The target is a bacterial DUF2007 domain-containing protein. The site is a mostly helical patch near the end of the chain shown, bordered by loops and a strand from its beginning.

Target sequence: MQTYMAHDSIITIRTFNNLAEASIIQNKLANEGIESFIENENVMGLNPSGGVELKVLAQDERSARLIVEE

The starting binder, an antibody Fv: VH: QVQLVQSGAEVKKPGASVKVSCKASGYTFTDYYMNWVRQAPGQGLEWMGEIQIKKDIIYYDEKFQGRVTMTRDTSISTAYMELSRLRSDDTAVYYCARLGETLEDGMAYWGQGTTVTVSS VL: DIQMTQSPSFLSASVGDRVTITCRASQSILKGVAWYQQKPEKAPKRLIYKASNLASGVPSRFSGSGSGTEFTLTISSLQPEDFATYYCQQLFGPLLTFGQGTKLEIK

Co-folded model of the target and the binder:
Amino acid sequence: MQTYMAHDSIITIRTFNNLAEASIIQNKLANEGIESFIENENVMGLNPSGGVELKVLAQDERSARLIVEE
Amino acid sequence: QVQLVQSGAEVKKPGASVKVSCKASGYTFTDYYMNWVRQAPGQGLEWMGEIQIKKDIIYYDEKFQGRVTMTRDTSISTAYMELSRLRSDDTAVYYCARLGETLEDGMAYWGQGTTVTVSS
Amino acid sequence: DIQMTQSPSFLSASVGDRVTITCRASQSILKGVAWYQQKPEKAPKRLIYKASNLASGVPSRFSGSGSGTEFTLTISSLQPEDFATYYCQQLFGPLLTFGQGTKLEIK
């Protein structure tokens, strides 16, 4: 039984209106050592409904949320 | 009126298992994570683990690795913690606790506690 | 992982005193700390979350401060019902470590 395998799940911590905003936060997370992933099929400079998703490993969910609030 | 109501006290012998239940009411059970915390007599609070009810994603503290199993039954809004291969130092009060509005808000709601006594 | 060290472990004070309890994290946890009060044979009660936010129904004499590695819980004028054990907890994750506790006793 390996409890840390469940910790590898990827979750959305924030949705942004555009890629530029998401990239700024992704860099902030990277500076704190947190890997993140940007996901959105429609990023052609318009503000898509539902937005650009920023995702992290589940193990980083809380720390990432705290960093984003700063 | 969030409520967490736990199962009753248990007396167990070393080597046995115990399964504590925590029935939730007053909120959407699947929208929040559930935590388990224990406290041995005269000791501080010890975090055991957390289950994400919706996705069934679980974190355990390493000291319980291989002995603890956290589950839930969403049809009856109930979370469970099972601890196996009990030993005398597992004697404690076991609490379930739900977070506040966000994951960083700490444990806003607590069950009444379940006393587990492990003795020969 | 992240250790939370409380000081003092025991504190003796009189009604009306200003009381301060400190919690130190082994690494920066930003504002990811909560404070709890626990009376004998009762479940803990959350007092403060995200370092400085007062939980609903908690008297205004309780306050929290800090960010990074050092956090304080202050009771501005101690009341008879405040004699209890107090815990900090980090919510930076992924493990949610408690401090060892501070027992506040009547002098």
């Amino acid at each position: 039984m390996q409890t840390y395998m469940a910790h590898d799940s990827i979750i959305t911590i924030r949705t942004f209106n555009n890629l530029a905003e998401a990239s700024i936060i992704q860099n902030k997370l990277a500076n704190e050592g947190i890997e993140s992933f940007i996901e959105n099929e429609n990023v052609m400079g318009l503000n898509p409904s539902g937005g650009v998703e920023l995702k992290v490993l589940a193990q980083d969910e809380r720390s990432a949320r705290l960093i984003v609030e700063e | 009126q969030v409520q967490l109501v736990q199962s009753g006290a248990e007396v167990k012998k070393p080597g046995a298992s115990v399964k504590v239940s925590c029935k939730a009411s007053g909120y959407t059970f699947t929208d929040y994570y559930m935590n388990w915390v224990r406290q041995a007599p005269g000791q501080g609070l010890e975090w055991m683990g957390e289950i994400q009810i919706k996705k069934d994603i679980i974190y355990y503290d390493e000291k319980f690795q291989g002995r603890v199993t956290m589950t839930r039954d969403t049809s009856i809004s109930t979370a469970y913690m099972e601890l196996s291969r009990l030993r005398s130092d597992d004697t404690a009060v076991y609490y379930c606790a739900r977070l506040g509005e966000t994951l960083e808000d700490g444990m806003a709601y607590w069950g009444q506690g379940t006393t587990v006594t492990v003795s020969s | 992982d992240i250790q939370m060290t409380q000081s003092p472990s025991f504190l003796s004070a009189s009604v009306g005193d200003r009381v301060t309890i400190t919690c130190r994290a082994s690494q920066s946890i930003l504002k990811g700390v909560a404070w709890y009060q626990q009376k004998p044979e009762k479940a803990p009660k959350r007092l403060i979350y995200k370092a400085s936010n007062l939980a609903s129904g908690v008297p205004s004499r309780f306050s929290g401060s800090g960010s990074g590695t050092e956090f304080t819980l202050t009771i501005s004028s101690l009341q008879p019902e405040d004699f209890a054990t107090y815990y900090c907890q980090q919510l930076f994750g992924p493990l949610l470590t408690f401090g060892q506790g501070t027992k506040l006793e009547i002098k």

Numbering runs sequentially along each chain rather than by an antibody scheme. The target's helical patch offers charged Glu61, Arg62, Arg65 and Glu69, polar Gln59 and Ser63, and hydrophobic Leu66 and Ile67. All structures and binding effects here are computed, not measured. Each design is made from the best so far, the working design, and compared with it.

Q: What does heavy-chain E50R with light-chain F92Y, G93R and P94L do to binding?

A: It greatly weakens predicted binding. Heavy-chain Glu50 forms a salt bridge with target Arg62, while light-chain Phe92 and Pro94 rest on the helical patch. The variant has no reliable pose. Two new arginines near Arg62 could repel it, though no edit is isolated.

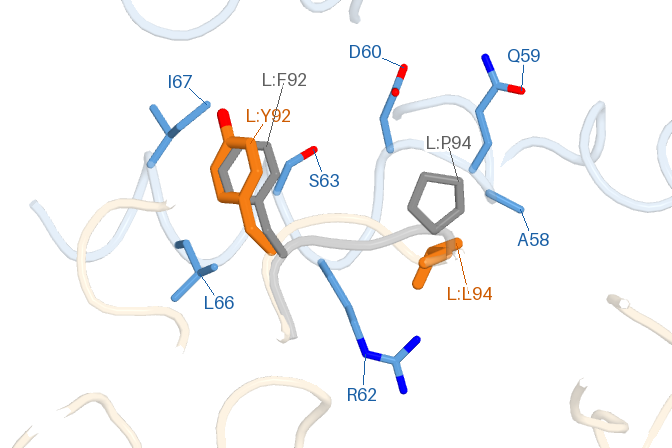
Light-chain P94L and F92Y overlaid on the earlier pose near target Gln59, Ser63 and Leu66, with old side chains gray, new ones orange and target residues blue. Dashes in these pictures mark polar contacts in a single prediction; the text counts only contacts that most of the models share.

Q: Are heavy-chain Y59G and light-chain G32E tolerated without loss of affinity?

A: No, predicted affinity drops. Heavy-chain Tyr59, in CDR-H2, hydrogen-bonds to the target backbone at Ala58 and Gln59. Glycine loses those bonds, light-chain Glu32 finds no steady partner, and the antibody binds in a different pose. Either edit could be responsible.

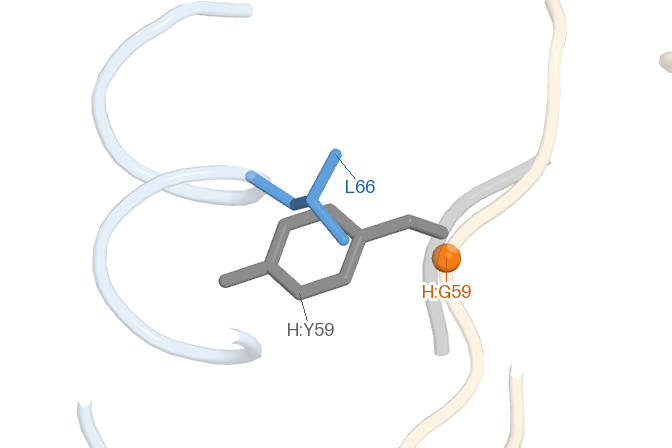
Heavy-chain Y59G near target Leu66, with the old binder overlaid on the new pose.

Q: Do heavy-chain E50Q, L103Y and E104F with light-chain L30H improve complementarity with the target?

A: No, modelled binding is far worse. The edits remove the charge paired with target Arg62 and replace three side chains lying along the helical patch. Bulky rings may fit poorly there, but the new pose is too uncertain to tell.

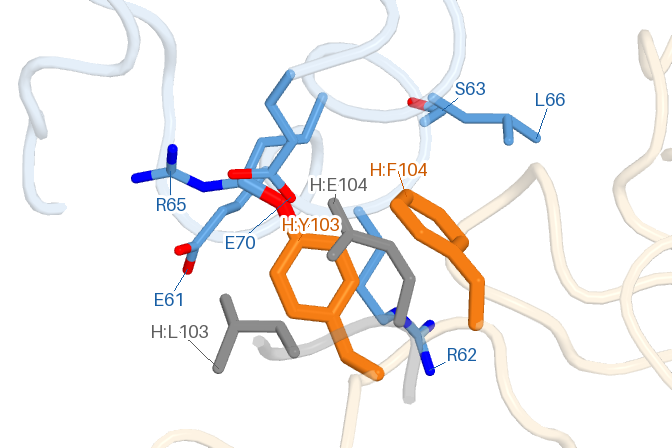
Heavy-chain L103Y and E104F beside target Glu61, Arg62, Arg65 and Leu66.

Q: How do heavy-chain Y33K and I58E with light-chain F92V and L96I affect binding?

A: Predicted binding falls sharply, and no dependable pose emerges. The edits remove heavy-chain Tyr33, which hydrogen-bonds to target Glu61, and reshape the CDR-L3 side chains covering target Arg62, Ser63 and Leu66. Any of these changes might contribute.

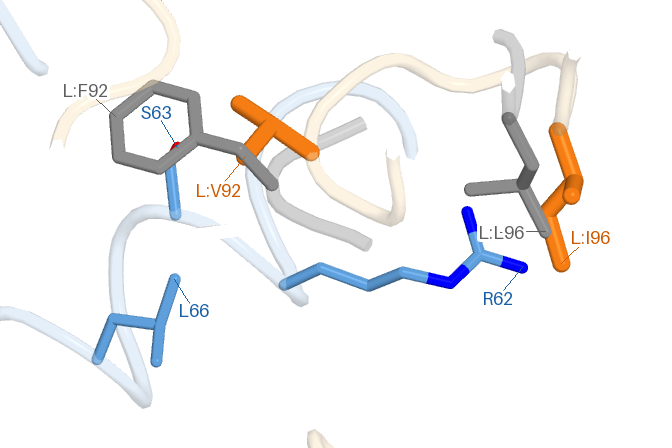
Light-chain F92V and L96I with target Arg62, Ser63 and Leu66.

Q: Can the binder take heavy-chain E50Q, Y59T and E104I with light-chain I29M without losing affinity?

A: No, the computed loss is large. Neutral glutamine cannot keep the salt bridge to target Arg62, and threonine probably cannot reach the backbone that tyrosine bonded to. Without a trustworthy pose, both explanations remain inferences.

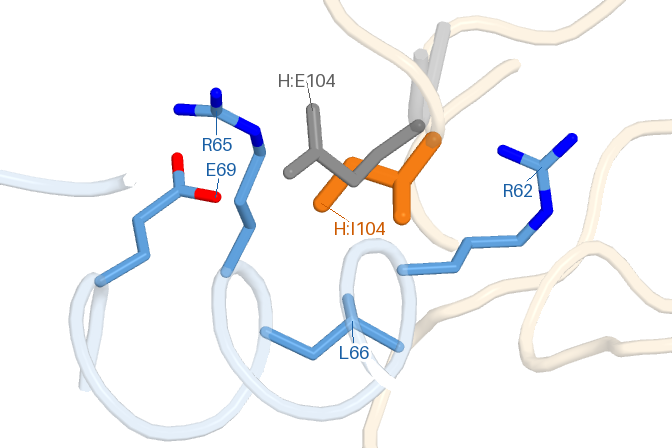
Heavy-chain E104I among target Arg62, Arg65, Leu66 and Glu69.

Q: Does light-chain L30G improve the fit at the interface?

A: No, predicted binding worsens. This CDR-L1 leucine nestles against target Leu66, Ile67 and Glu70, whereas glycine only grazes Glu70. Light-chain Phe92 picks up Ile67, but light-chain Pro94 loses target Gln59. Uncovering hydrophobic surface is the likely cost.

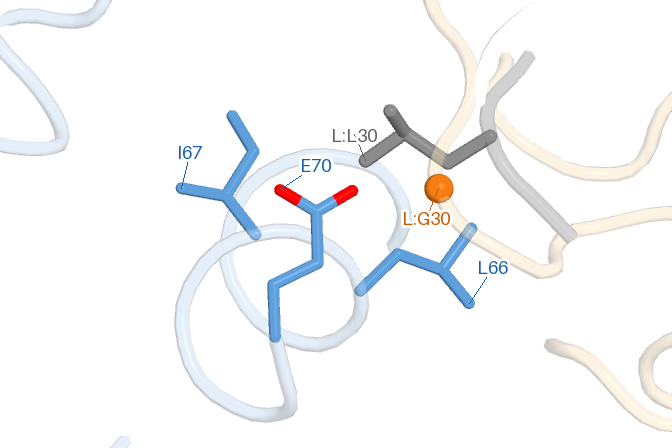
Light-chain L30G facing target Leu66, Ile67 and Glu70.

Q: What does light-chain P94A do to binding?

A: It strengthens predicted binding and joins the working design. Alanine sits against target Gln59 just as proline did, and heavy-chain Gln65, in the framework, gains contact with target Gln2. Removing proline's ring may let CDR-L3 settle more comfortably, though the local contacts do not explain the gain.

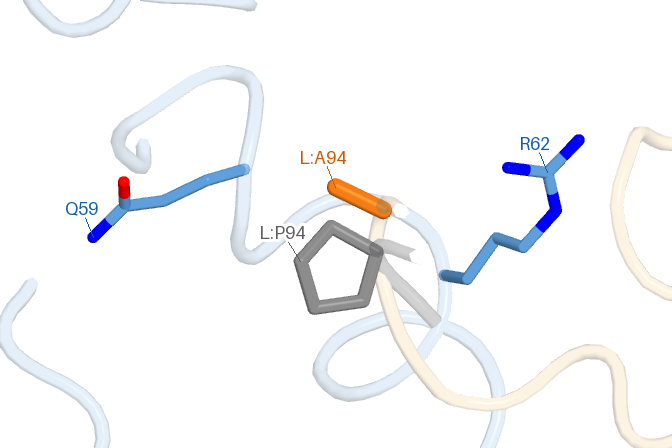
Light-chain P94A next to target Gln59 and Arg62.

Q: Is light-chain I29V tolerated without loss of affinity?

A: Yes, predicted affinity is about unchanged. Both side chains only brush target Leu66, so trimming one carbon from this CDR-L1 residue probably matters little. The edit is not carried forward.

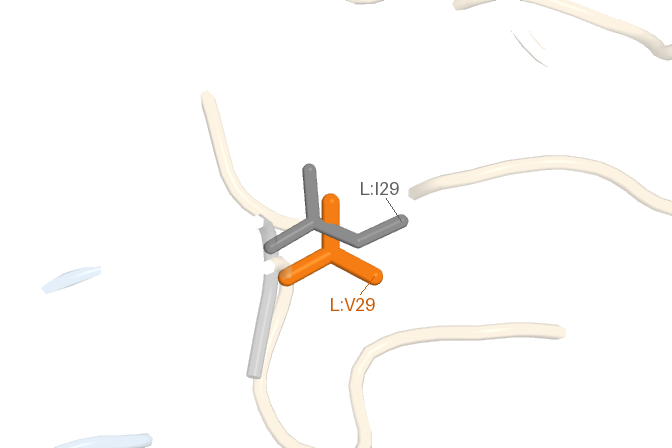
Light-chain I29V, with no target residue near enough to draw.

Q: Does light-chain A94E improve complementarity?

A: No, modelled binding is much worse. Glutamate still touches target Gln59, while heavy-chain Tyr59 gains target Ala6 and heavy-chain Gln65 loses target Gln2. These shifts hardly explain so large a drop. One possibility is the cost of partly burying a charge without a partner.

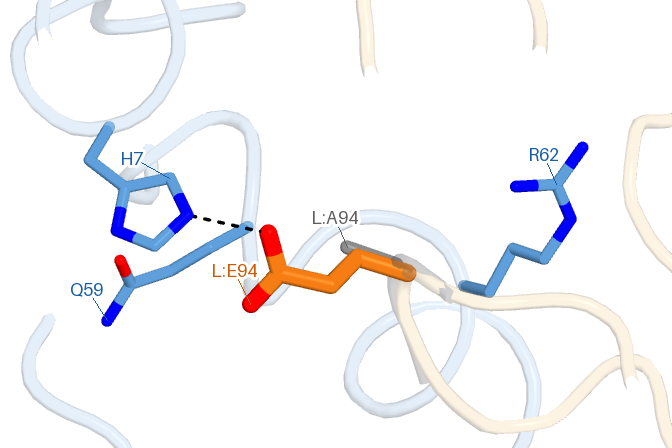
Light-chain A94E with target His7, Gln59 and Arg62.

Q: What does light-chain A94D do to binding?

A: It severely weakens predicted binding. Alanine rests on target Gln59, but with aspartate the antibody cannot be placed reliably. Both acids fare badly here, suggesting that the position dislikes negative charge or extra polar bulk, despite target Arg62 nearby.

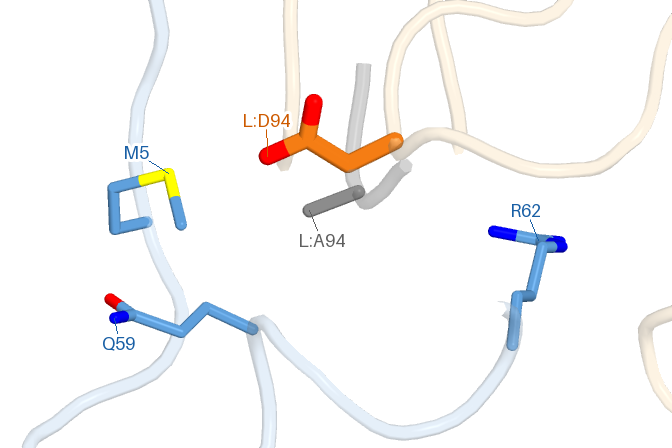
Light-chain A94D with target Met5, Gln59 and Arg62.

Q: Are heavy-chain Y33F and light-chain A94G tolerated?

A: No, much of the predicted affinity is lost, and the pose is uncertain. Phenylalanine lacks the hydroxyl that bonds CDR-H1 to target Glu61. Glycine removes the methyl group by target Gln59 and may loosen CDR-L3. The two effects cannot be separated.

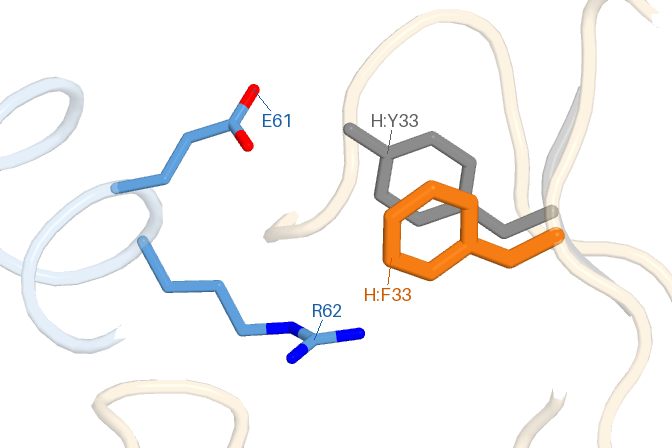
Heavy-chain Y33F beside target Glu61 and Arg62.

Q: Do heavy-chain K55R and E104D make a better match with the target?

A: Yes, predicted binding improves, and both enter the working design. Where lysine scarcely reached the target, heavy-chain Arg55 lies against target Ile11 and forms a salt bridge with Glu61, though it also nears the target's like-charged Arg65. Heavy-chain Asp104 keeps target Leu66, lets go of Arg65 and remains near Glu69. The framework contact with target Gln2 disappears. Arginine's new contacts are a plausible cause of the gain, but neither edit is tested alone.

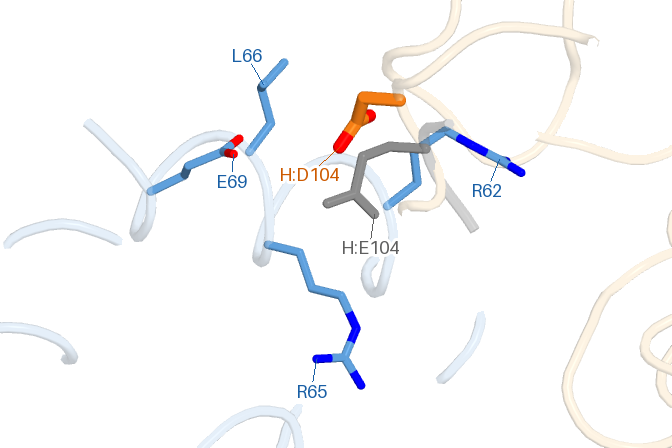
Heavy-chain E104D among target Arg62, Arg65, Leu66 and Glu69.

Q: How does light-chain G93K affect binding?

A: It greatly weakens computed binding. In the working design, this glycine's backbone hydrogen-bonds to target Arg62. Lysine loses that bond and only skims the surface, while neighbouring light-chain Ala94 comes away from target Gln59. The loop may need a backbone shape or close approach that glycine allows.

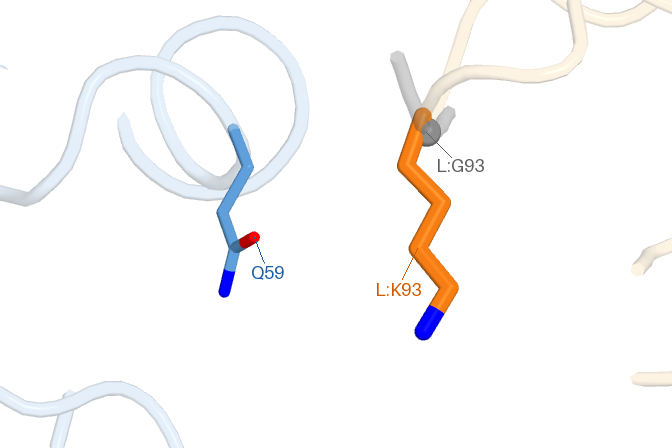
Light-chain G93K near target Gln59.

Q: Are heavy-chain Y59L, L99S, L103P and D104E tolerated without loss of affinity?

A: Yes, predicted affinity even improves, so all four join the working design. Heavy-chain Leu59 stays against target Gln59 without tyrosine's hydrogen bond. In CDR-H3, Ser99 makes no steady contact, Pro103 still covers target Glu61 and Arg62 but loses a backbone hydrogen bond, and the restored Glu104 spans target Arg62, Arg65 and Leu66.

Elsewhere, light-chain Ala94 gains a backbone hydrogen bond to target Arg62, and heavy-chain Tyr33 and Ile57 settle against target Glu61 and Ser9, respectively. Heavy-chain Arg55 loses both its salt bridge and its closeness to target Arg65. Better overall packing may outweigh the lost bonds, though no single edit can take the credit.

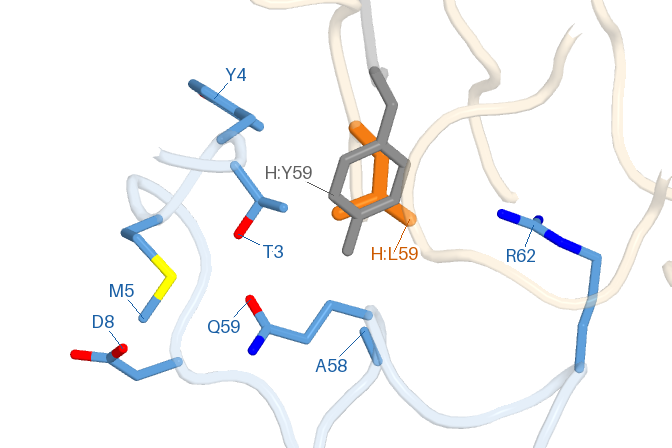
Heavy-chain Y59L with target Tyr4, Ala58, Gln59 and Arg62.

Q: Do heavy-chain I57Y and L59S with light-chain G32W and K50Y improve complementarity?

A: No, predicted binding is far worse. The pose shifts, the edited heavy-chain residues leave target Ser9 and Gln59, and the salt bridge from light-chain Lys50 to target Glu69 is gone. Heavy-chain Tyr33 and Pro103 also release target Glu61. Light-chain Trp32 does reach target Leu66, and heavy-chain Glu104 pairs with target Arg62 and Arg65, but these gains apparently cannot compensate.

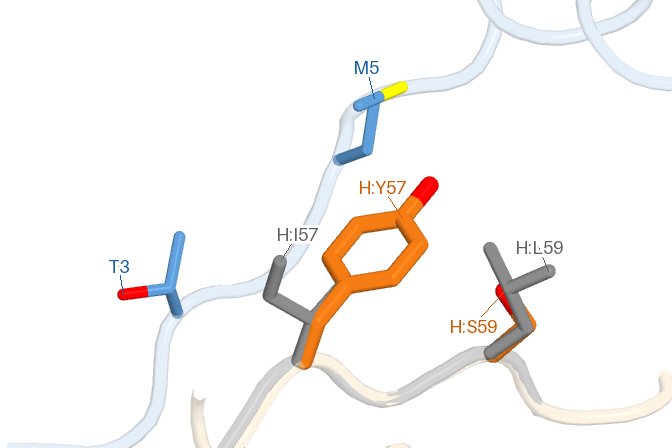
Heavy-chain I57Y and L59S near target Thr3 and Met5, with the old binder overlaid on the new pose.

Q: What do heavy-chain E50W, I58W and L59Y with light-chain L30S do to binding?

A: They sharply weaken predicted binding and leave no convincing pose. Tyrosine served at heavy-chain position 59 earlier, so likelier causes are the lost salt bridge to target Arg62, the lost leucine over target Leu66 and Ile67, or the bulk of two tryptophans.

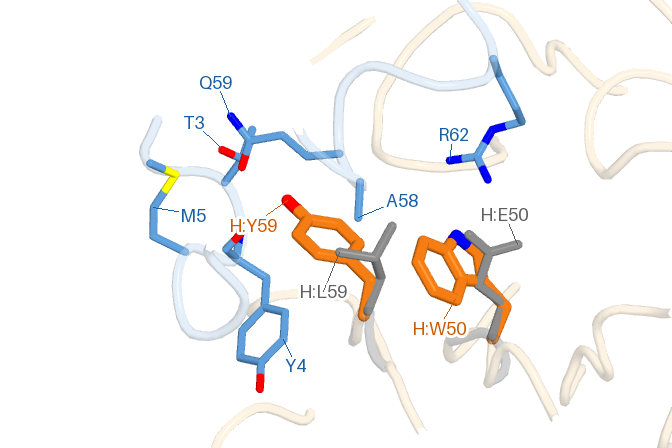
Heavy-chain E50W and L59Y overlaid on the earlier pose near target Tyr4, Gln59 and Arg62.

The best design overall carries heavy-chain K55R, Y59L, L99S and L103P with light-chain P94A, while heavy-chain position 104 is back to glutamate. It is predicted to bind far better than the start, with a confidently modelled interface.

Its sequence: VH: QVQLVQSGAEVKKPGASVKVSCKASGYTFTDYYMNWVRQAPGQGLEWMGEIQIKRDIILYDEKFQGRVTMTRDTSISTAYMELSRLRSDDTAVYYCARSGETPEDGMAYWGQGTTVTVSS VL: DIQMTQSPSFLSASVGDRVTITCRASQSILKGVAWYQQKPEKAPKRLIYKASNLASGVPSRFSGSGSGTEFTLTISSLQPEDFATYYCQQLFGALLTFGQGTKLEIK

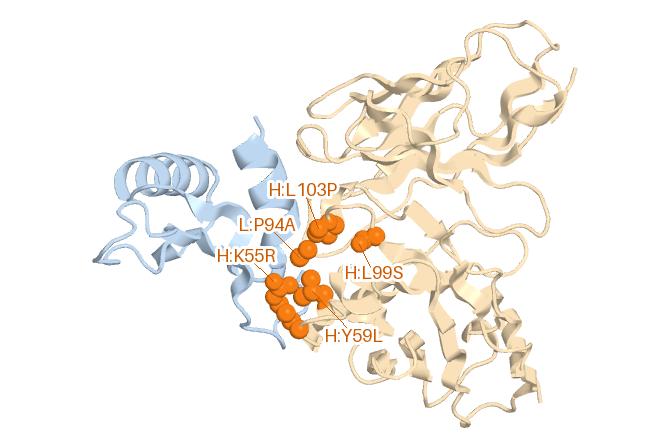
The whole final complex, with the target pale blue, the binder pale orange and side chains that differ from the start as orange spheres.

For this target, the predictions favor a binder that surrounds Arg62: an acid at heavy-chain 50 for the salt bridge, packing from heavy-chain Pro103 and Glu104 and light-chain Leu96, and backbone hydrogen bonds from small light-chain Gly93 and Ala94. They also favor hydrophobic cover over target Leu66 and Ile67, most clearly from light-chain Leu30, with light-chain Phe92 alongside.

Around that core, the favored design pairs heavy-chain Tyr33 with target Glu61 and light-chain Lys50 with target Glu69, and lays heavy-chain Arg55, Ile57 and Leu59 against target Ile11, Ser9 and Gln59. These preferences, like that for heavy-chain Glu50, rest on contacts and combined edits, so they are less certain.

The clearest things to avoid, by prediction, are acids at light-chain 94, lysine at light-chain 93 and glycine at light-chain 30. Every design that replaces heavy-chain Glu50 also fares far worse, so the predictions favor keeping that charge opposite target Arg62.